Target, a bacterial STAS/SEC14 domain-containing protein: MTIDVKGWPIVQMCFRGVITQPQFEHWLATLTDCIARNEPFAVITLSEEPLTLPDGYRQLEAVWYKQYKQPFASACKGLARIASDDAQFAKLNTPAMHKAWGCPYFVCRDLASAERWAAEQL

Starting design, a 66-residue minibinder: MTEEERRELEREAEQVAEIYARELERKGRSPEEARRLAERFKDDWIEYFEKYGPAAAMHYAFLGSN

Computed backbone of the complex, before any changes:
């Protein structure tokens, strides 16, 4: 499965493989549905290599972000990103990444740390 | 993006690129290839944040990898 979304109120999202445009749009709709539940939640994310994204994915993300960033930040109590190595950790933990979110944002190296942190935010 | 914000982004990208190059060398890439890949990463990161602003962080927080 290219996009695996499971759990509530801690929603774990794992991305892998060749993601088609319909699958990508479905994932964005899933994020919107999380907001629509009107209950506090947290998100844990990780991605696996290789990962291929559909043409135009950056525009699709930007459109969603512009519309939904604020309600997402209100409903999501924490966004935990799992980094697989030191380079990814450094990239994901930059001030630019931390400035983008209106909710707590955390970078870690394993699922156990992400789960513990996410539970603490709820 | 202001010029100050762009300079901060460039400084951050340079710091990360150094770490990225060292990690690639540790994993067996030649110094030349590691530097080339790190420079490509740096340029793409800066360009992405310039074009899309903070929306670029959404990509990296969910899907982005190296």
């Amino acid at each position: 499965m290219t996009i695996d979304v499971k759990g509530w109120p801690i929603v774990q999202m794992c991305f892998r493989g060749v993601i088609t445009q319909p699958q990508f749009e479905h994932w964005l709709a899933t994020l919107t549905d999380c907001i629509a539940r009107n209950e506090p939640f947290a998100v844990i994310t990780l991605s696996e290599e290789p990962l291929t994204l559909p043409d135009g994915y950056r525009q699709l993300e930007a459109v969603w972000y512009k519309q939904y960033k604020q309600p997402f930040a209100s409903a999501c109590k924490g966004l935990a990103r799992i980094a697989s190595d030191d380079a990814q950790f450094a990239k994901l933990n930059t001030p630019a990444m931390h400035k983008a979110w209106g909710c707590p944002y955390f970078v870690c190296r394993d699922l156990a740390s992400a789960e513990r942190w996410a539970a603490e935010q709820l | 993006m202001t010029e100050e914000e762009r300079r901060e982004l460039e400084r951050e990208a340079e710091q990360v690129a150094e770490i990225y190059a060292r990690e690639l060398e540790r994993k067996g890439r030649s110094p030349e290839e590691a530097r080339r890949l790190a420079e490509r990463f740096k340029d793409d990161w800066i360009e992405y944040f310039e074009k899309y602003g903070p929306a670029a962080a959404m990509h990296y927080a969910f899907l982005g990898s190296n």

The site centres on a hydrophobic pocket lined by the target's Met13, Phe15, Trp27, Leu31, Leu79 and Trp101. The binder's third helix and tail reach into it, with backbone hydrogen bonds to target Thr45, Ser47 and Arg81. Its first two helices cover the target stretch from Asp85 to Met97, and the second also meets target Arg58. All structures and outcomes here are computed predictions, untested by experiment.

Each variant is made from, and compared with, the best design so far, called the parent sequence.

## Variant 1

A57K/L63N replaces an alanine resting on target Met97 and a tail leucine packed against target Phe15, Phe24 and Trp27. The modelled interface deteriorates. Binder Lys57 extends to target Ala96 and Ala100, while Asn63 hydrogen-bonds to target Glu61 but loses the backbone bond to Ser47. Polar groups may fit poorly on these nonpolar surfaces.

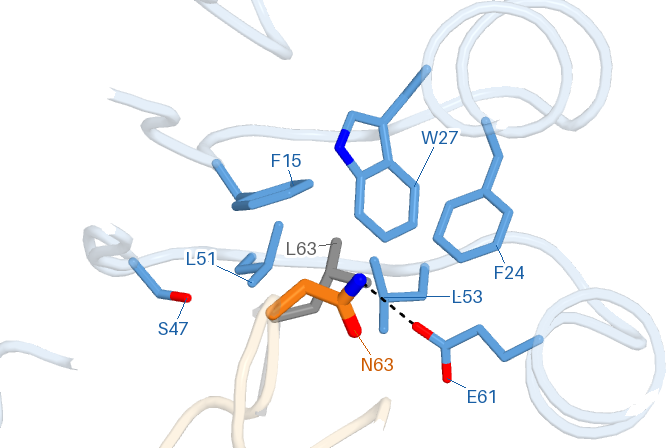
L63N near target Phe15, Trp27 and Glu61, with the old side chain gray, the new one orange and target residues blue. The close-ups each come from a single predicted structure, whose polar contacts are dashed; the description keeps to bonds found in a majority of the models.

## Variant 2

In Y48Q/F49Y/A57I/G64Y, the original residues touch target Arg58 and Glu61, Ala96, Met97, and Arg81, respectively. By the model, this variant is far less likely to bind. The pose shifts, binder Gln48 lacks the hydrogen bond to target Glu61, and binder Tyr49 finds no steady partner. Added bulk at positions 57 and 64 may displace the binder.

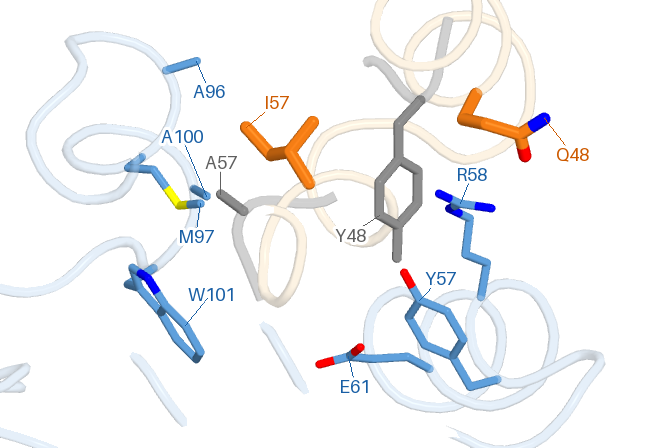
A57I and Y48Q beside target Arg58, Glu61, Ala96 and Met97.

## Variant 3

F49V/A57W changes the neighbours of target Ala96 and Met97. The result is a deterioration of the modelled interface. Binder Val49 loses steady contact, and although Trp57 covers more of the target, binder Trp45 leaves target Met97. The large ring may crowd its neighbours without making up for the missing phenylalanine.

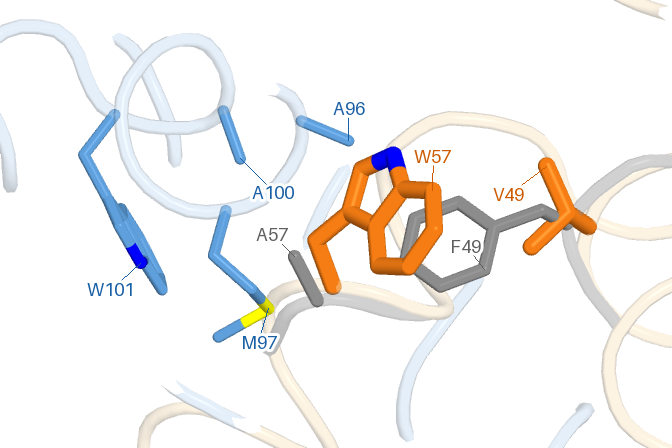
A57W and F49V near target Ala96, Met97 and Ala100.

## Variant 4

F49Y/H59N alters the ring on target Ala96 and a histidine that lies against target Tyr57 and hydrogen-bonds to Glu61. The model makes binding less likely. Binder Asn59 keeps the histidine's partners, but Tyr49 only grazes target Ala96, and binder Trp45 loses target Lys91 and Met97. Looser packing along the second helix may be responsible.

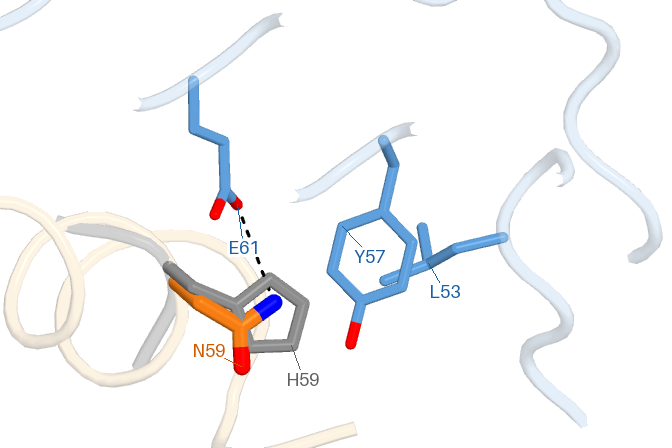
H59N with target Leu53, Tyr57 and Glu61.

## Variant 5

F41L/A61L replaces a phenylalanine on target Lys91 and an alanine that touches target Trp101 and bonds through its backbone to Thr45 and Arg81. The modelled interface deteriorates sharply. Binder Leu41 retains its contact, while Leu61 reaches target Leu79 and Tyr105 but gives up the Arg81 bond. A larger side chain here probably disturbs the backbone's fit.

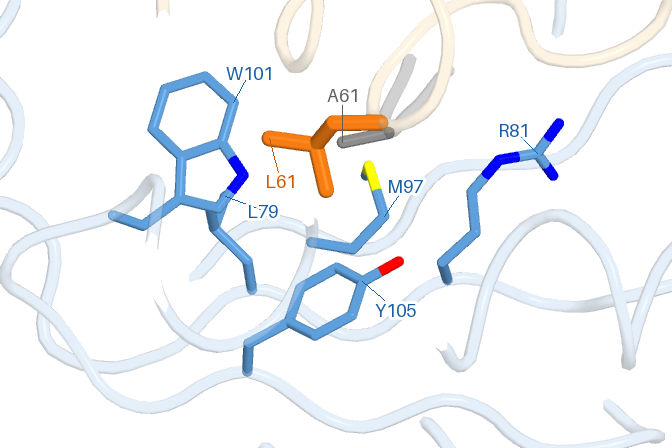
A61L among target Leu79, Arg81, Trp101 and Tyr105.

## Variant 6

E23K/Y48K/F62L/N66L changes a glutamate near target Asp85 and Asp86, the tyrosine on target Arg58, the phenylalanine filling the pocket, and a terminal asparagine with little contact. Binding becomes far less likely, by the model. No reliable pose emerges, so there are no contacts to interpret. An underfilled pocket and repulsion between binder Lys48 and target Arg58 are both plausible causes.

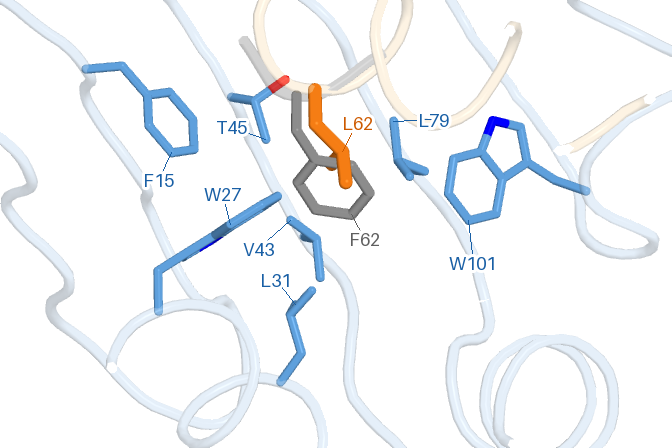
F62L with target Phe15, Trp27, Leu31 and Trp101.

## Variant 7

Y48A/M58Q/A61L/N66D revisits binder Tyr48 (on target Arg58), Ala61 (by target Trp101) and the loosely held Asn66. It also replaces a methionine lying across target Trp27, Glu61, Trp64, Tyr65 and Trp101. The modelled interface deteriorates. Of those partners, binder Gln58 keeps only Trp101, while binder Leu61 loses the bond to target Thr45 and binder Ala48 hardly reaches target Arg58. Lost hydrophobic packing probably contributes.

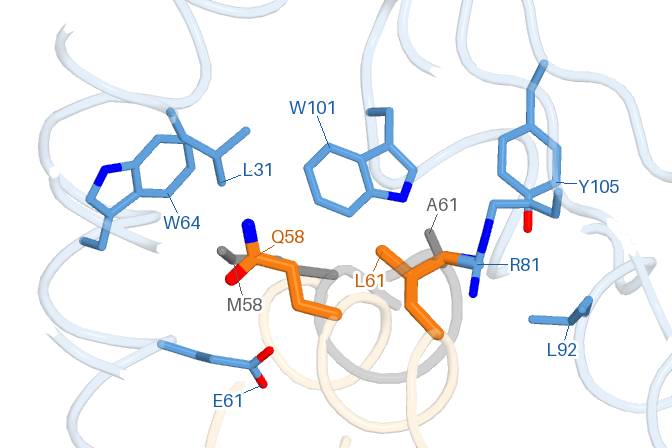
M58Q and A61L near target Glu61, Trp64, Arg81 and Trp101.

## Variant 8

Y20V/P54G replaces a tyrosine on target Ala87 and a third-helix proline against target Tyr65 and Ala100. The modelled interface improves, and this becomes the parent sequence. Both new residues merely brush the old partners, and binder Gly64 gains a backbone hydrogen bond to target Gln88. Less bulk or more backbone freedom may let the binder settle, though neither substitution is tested alone.

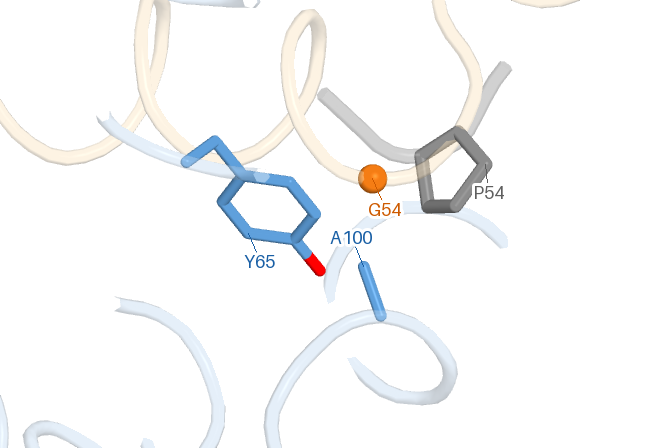
P54G beside target Tyr65 and Ala100.

## Variant 9

H59K/F62M changes the histidine bonded to target Glu61 and the phenylalanine in the pocket. This variant is less likely to bind than the parent sequence, by the model. Binder Lys59 bonds to target Glu61 through its backbone, without a salt bridge. Binder Met62 remains in the pocket but misses target Met13, Phe15, Thr45 and Trp101, suggesting that a flexible chain fills it less well than a ring.

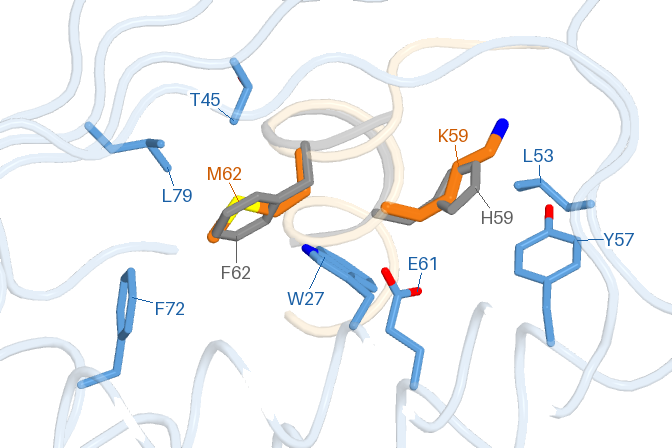
F62M and H59K among target Trp27, Tyr57, Glu61 and Leu79.

## Variant 10

Y48E/L63G replaces the tyrosine touching target Arg58 and Glu61 and the leucine against target Phe15, Phe24, Trp27 and Leu51. By the model, binding is more likely, and both substitutions enter the parent sequence. Binder Glu48 takes over from Asp44 in forming a salt bridge with target Arg58. Binder Gly63 sheds the leucine's packing but keeps the backbone bond to target Ser47, which Asn63 lacked in variant 1. Charge pairing and an easier backbone fit could each contribute.

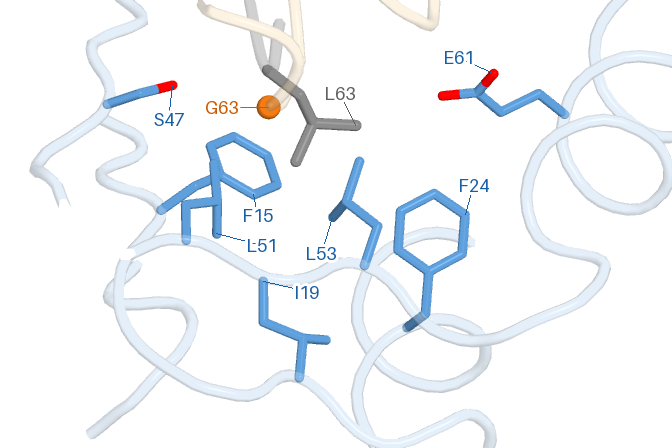
L63G near target Phe15, Phe24, Ser47 and Leu51.

## Variant 11

V16L/H59L alters a valine on target Ala90 and Lys91 and the histidine, which now hydrogen-bonds to target Tyr57. A large deterioration of the modelled interface follows. Binder Leu16 additionally reaches target Thr94, while binder Leu59 trades target Tyr57 for Arg58. Crowding under the first helix, or a nonpolar side chain among charged neighbours, may explain the loss.

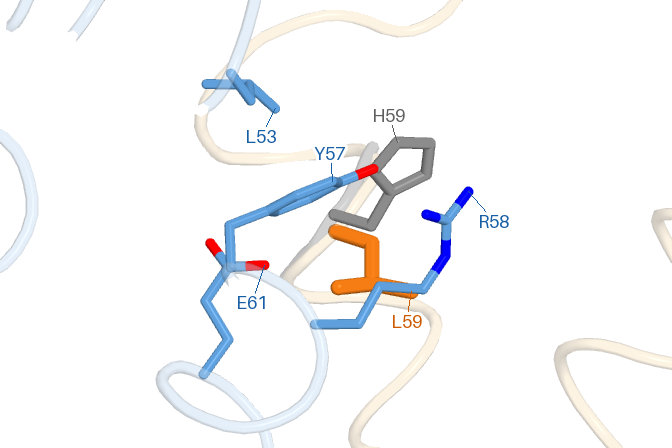
H59L with target Tyr57, Arg58 and Glu61.

## Variant 12

E12L/F49D removes a glutamate that packs against target Pro95 and hydrogen-bonds to the Ala96 backbone, along with the phenylalanine covering Ala96. The model finds binding far less likely and cannot place the binder with confidence. Leucine cannot make the side-chain hydrogen bond, and aspartate brings charge to a nonpolar contact, so both holds on this target segment probably suffer.

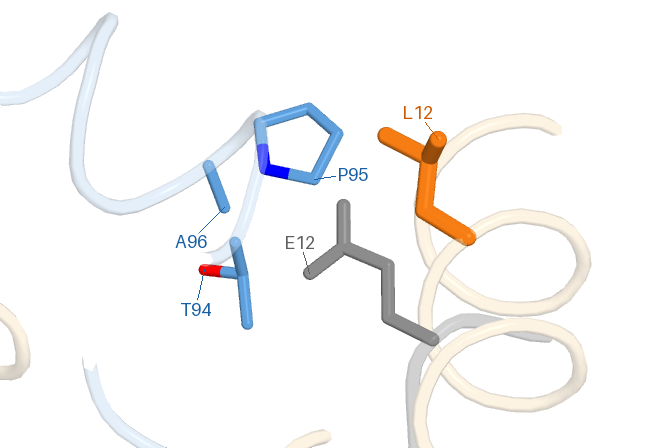
E12L near target Thr94, Pro95 and Ala96.

## Variant 13

In E12K/E48A/A57R/Y60F, the old residues contact target Pro95 and Ala96, Arg58, Met97 and Trp101, and Arg81 and Met97, respectively. The modelled interface deteriorates greatly. Binder Lys12 loses the hydrogen bond and Ala48 the salt bridge. Binder Arg57 bonds to the target's Ala96 backbone but leaves Met97 and Trp101, while binder Phe60 preserves the tyrosine's contacts. The first three substitutions are therefore the likelier causes.

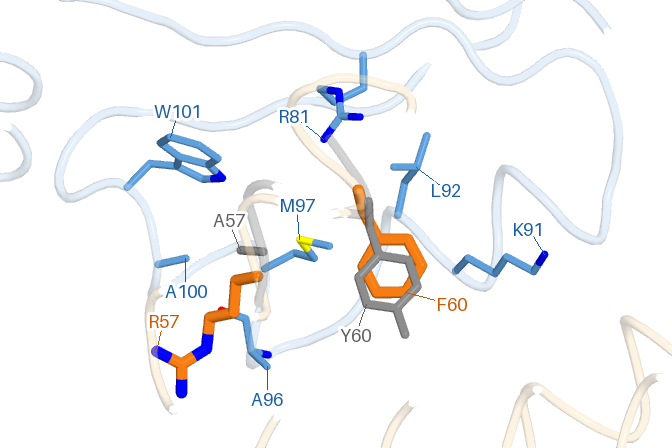
A57R and Y60F near target Arg81, Ala96, Met97 and Trp101.

## Variant 14

G54A/M58L/A61R/G64F changes a glycine skimming target Tyr65 and Ala100, the methionine on target Trp64 and Tyr65, and two small residues whose backbones bond to target Arg81. The variant is much less likely to bind, by the model. Binder Arg61 and Phe64 gain extensive packing, yet both lose their bonds to target Arg81, and binder Leu58 leaves target Trp64 and Tyr65. Extra bulk seems a poor exchange for backbone fit.

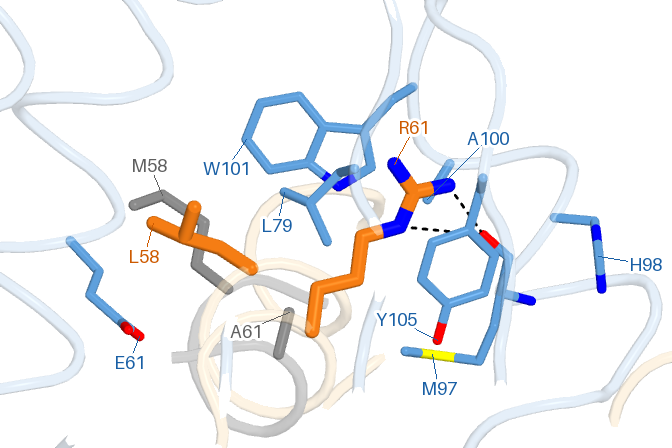
A61R and M58L among target Glu61, Met97, Trp101 and Tyr105.

## Variant 15

V16A/E23D/F41W/E50A replaces the valine on target Ala90 and Lys91, the glutamate on target Ala87, the phenylalanine on target Lys91, and a glutamate with no steady partner. The modelled interface improves, giving a new parent sequence. Binder Asp23 hydrogen-bonds to the target's Ala87 backbone, binder Val20 packs against target Ala87 and Lys91, and binder Arg26 forms a salt bridge with target Asp86. Binder Trp41 stays on target Lys91. The shorter side chains at 16 and 23 may let the first helix sit closer.

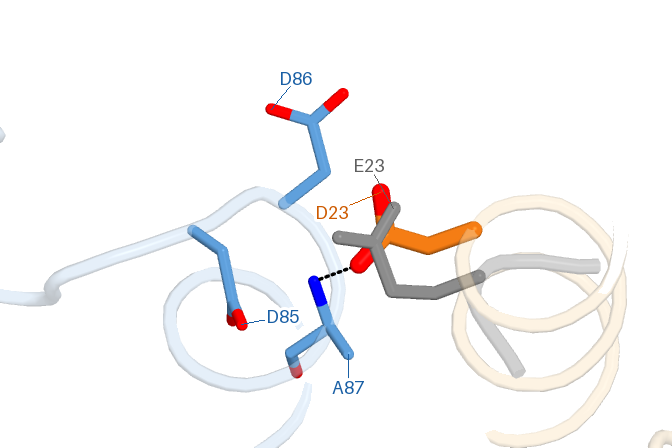
E23D beside target Asp85, Asp86 and Ala87.

## Variant 16

G54R/A57K replaces the glycine near target Tyr65 and the alanine on target Met97 and Trp101. Modelled binding becomes far less likely. Binder Arg54 reaches target Tyr65 and Lys99, while binder Lys57 loses target Trp101. Binder Phe49, Tyr52 and Met58 each lose packing too, suggesting that long, positively charged side chains disrupt this close fit.

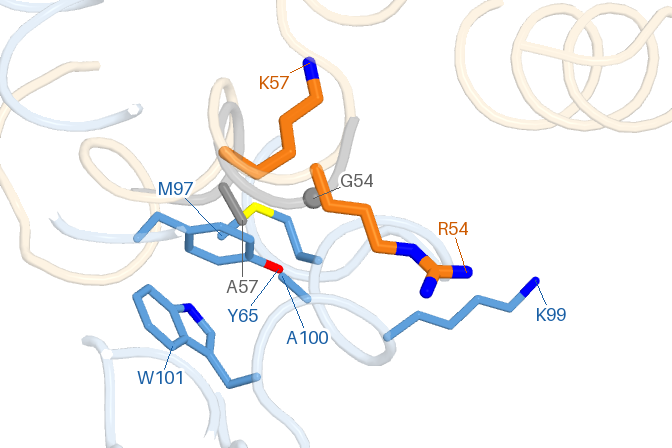
A57K and G54R near target Tyr65, Met97, Lys99 and Trp101.

## Variant 17

D23E/A61G changes the aspartate bonded to target Ala87 and the alanine bonded to target Thr45 and Arg81. Relative to the parent sequence, the modelled interface deteriorates. Binder Glu23 lacks the Ala87 bond, and the salt bridge from binder Arg26 disappears. Binder Gly61 loses both backbone bonds and the packing on target Trp101, so alanine's methyl group may help hold this segment in place.

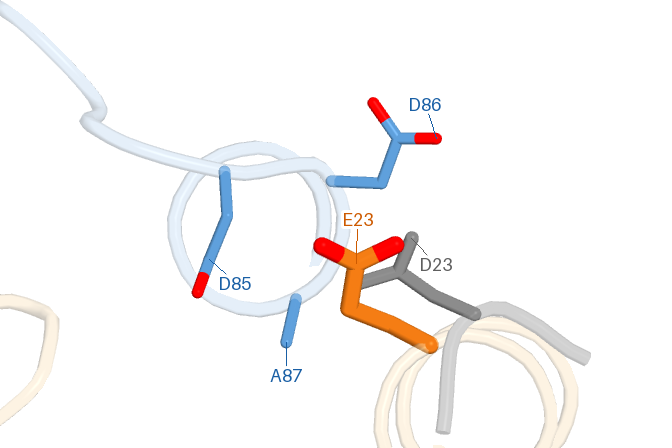
D23E with target Asp85, Asp86 and Ala87.

## Variant 18

E12L/D23E/W45F/A61G repeats the previous pair and also replaces the glutamate bonded to target Ala96 and a tryptophan on target Thr94 and Ala96. By the model, it is far less likely to bind. The bonds missing at positions 23 and 61 are absent again, and binder Leu12 and Phe45 both lose target Ala96. That weakened grip may explain the steeper decline than in variant 17.

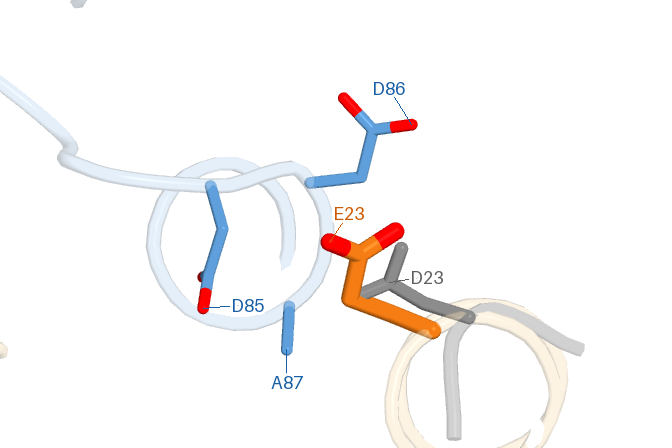
D23E next to target Asp85, Asp86 and Ala87.

## Variant 19

F49S/A57W/H59N/S65H changes the residues on target Ala96, on Met97 and Trp101, and on Glu61, plus a tail serine without steady contact. The modelled interface deteriorates. Binder Ser49 leaves target Ala96, and binder Trp57 spreads over target Ala96 and Ala100 but loses Trp101. Binder Asn59 keeps the backbone bond, and His65 adds little. As in variant 3, bulk at 57 apparently cannot replace the ring at 49.

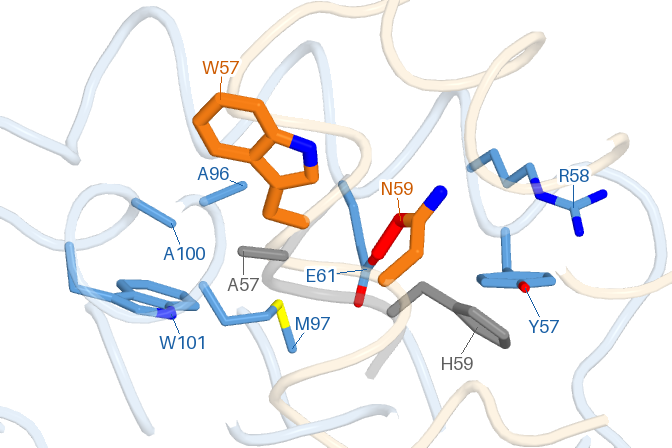
H59N and A57W near target Tyr57, Glu61, Met97 and Trp101.

## What the target wants

The best design is variant 15, which carries V16A/Y20V/E23D/F41W/Y48E/E50A/P54G/L63G. Its predicted interface is confident, and by the model it is far more likely to bind than the starting design.

Final sequence: MTEEERRELEREAEQAAEIVARDLERKGRSPEEARRLAERWKDDWIEEFAKYGGAAAMHYAFGGSN

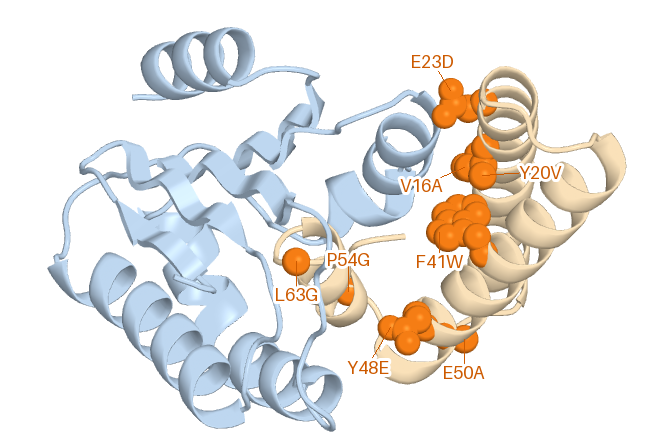
The final complex, with the target pale blue, the binder pale orange and side chains that differ from the start as orange spheres.

Every variant combines substitutions, so individual preferences are inferences. At the core, the predictions favor binder Phe62 in the pocket and Met58 against target Trp64, Tyr65 and Trp101. Around these they favor small residues: glycine at binder positions 54, 63 and 64, and alanine at 57 and 61. These appear to leave room for the binder's backbone to bond to target Thr45, Ser47 and Arg81. No replacement of binder His59 appears in an improved variant.

Farther out, the predictions favor aromatic binder residues at 41, 45 and 49 over target Lys91, Thr94 and Ala96, and compact ones at 16 and 20. Polar contacts come from binder Glu12 and Asp23, bonded to the target backbone at Ala96 and Ala87, and from binder Glu48, Arg26 and Lys27, paired with target Arg58, Asp86 and Asp85.

The predictions argue against enlarging binder positions 54, 57, 61 or 64, stripping the methyl group from Ala61, or replacing Glu12, Phe49 or Phe62. On this target, bulkier side chains often gain contacts while the modelled interface as a whole deteriorates.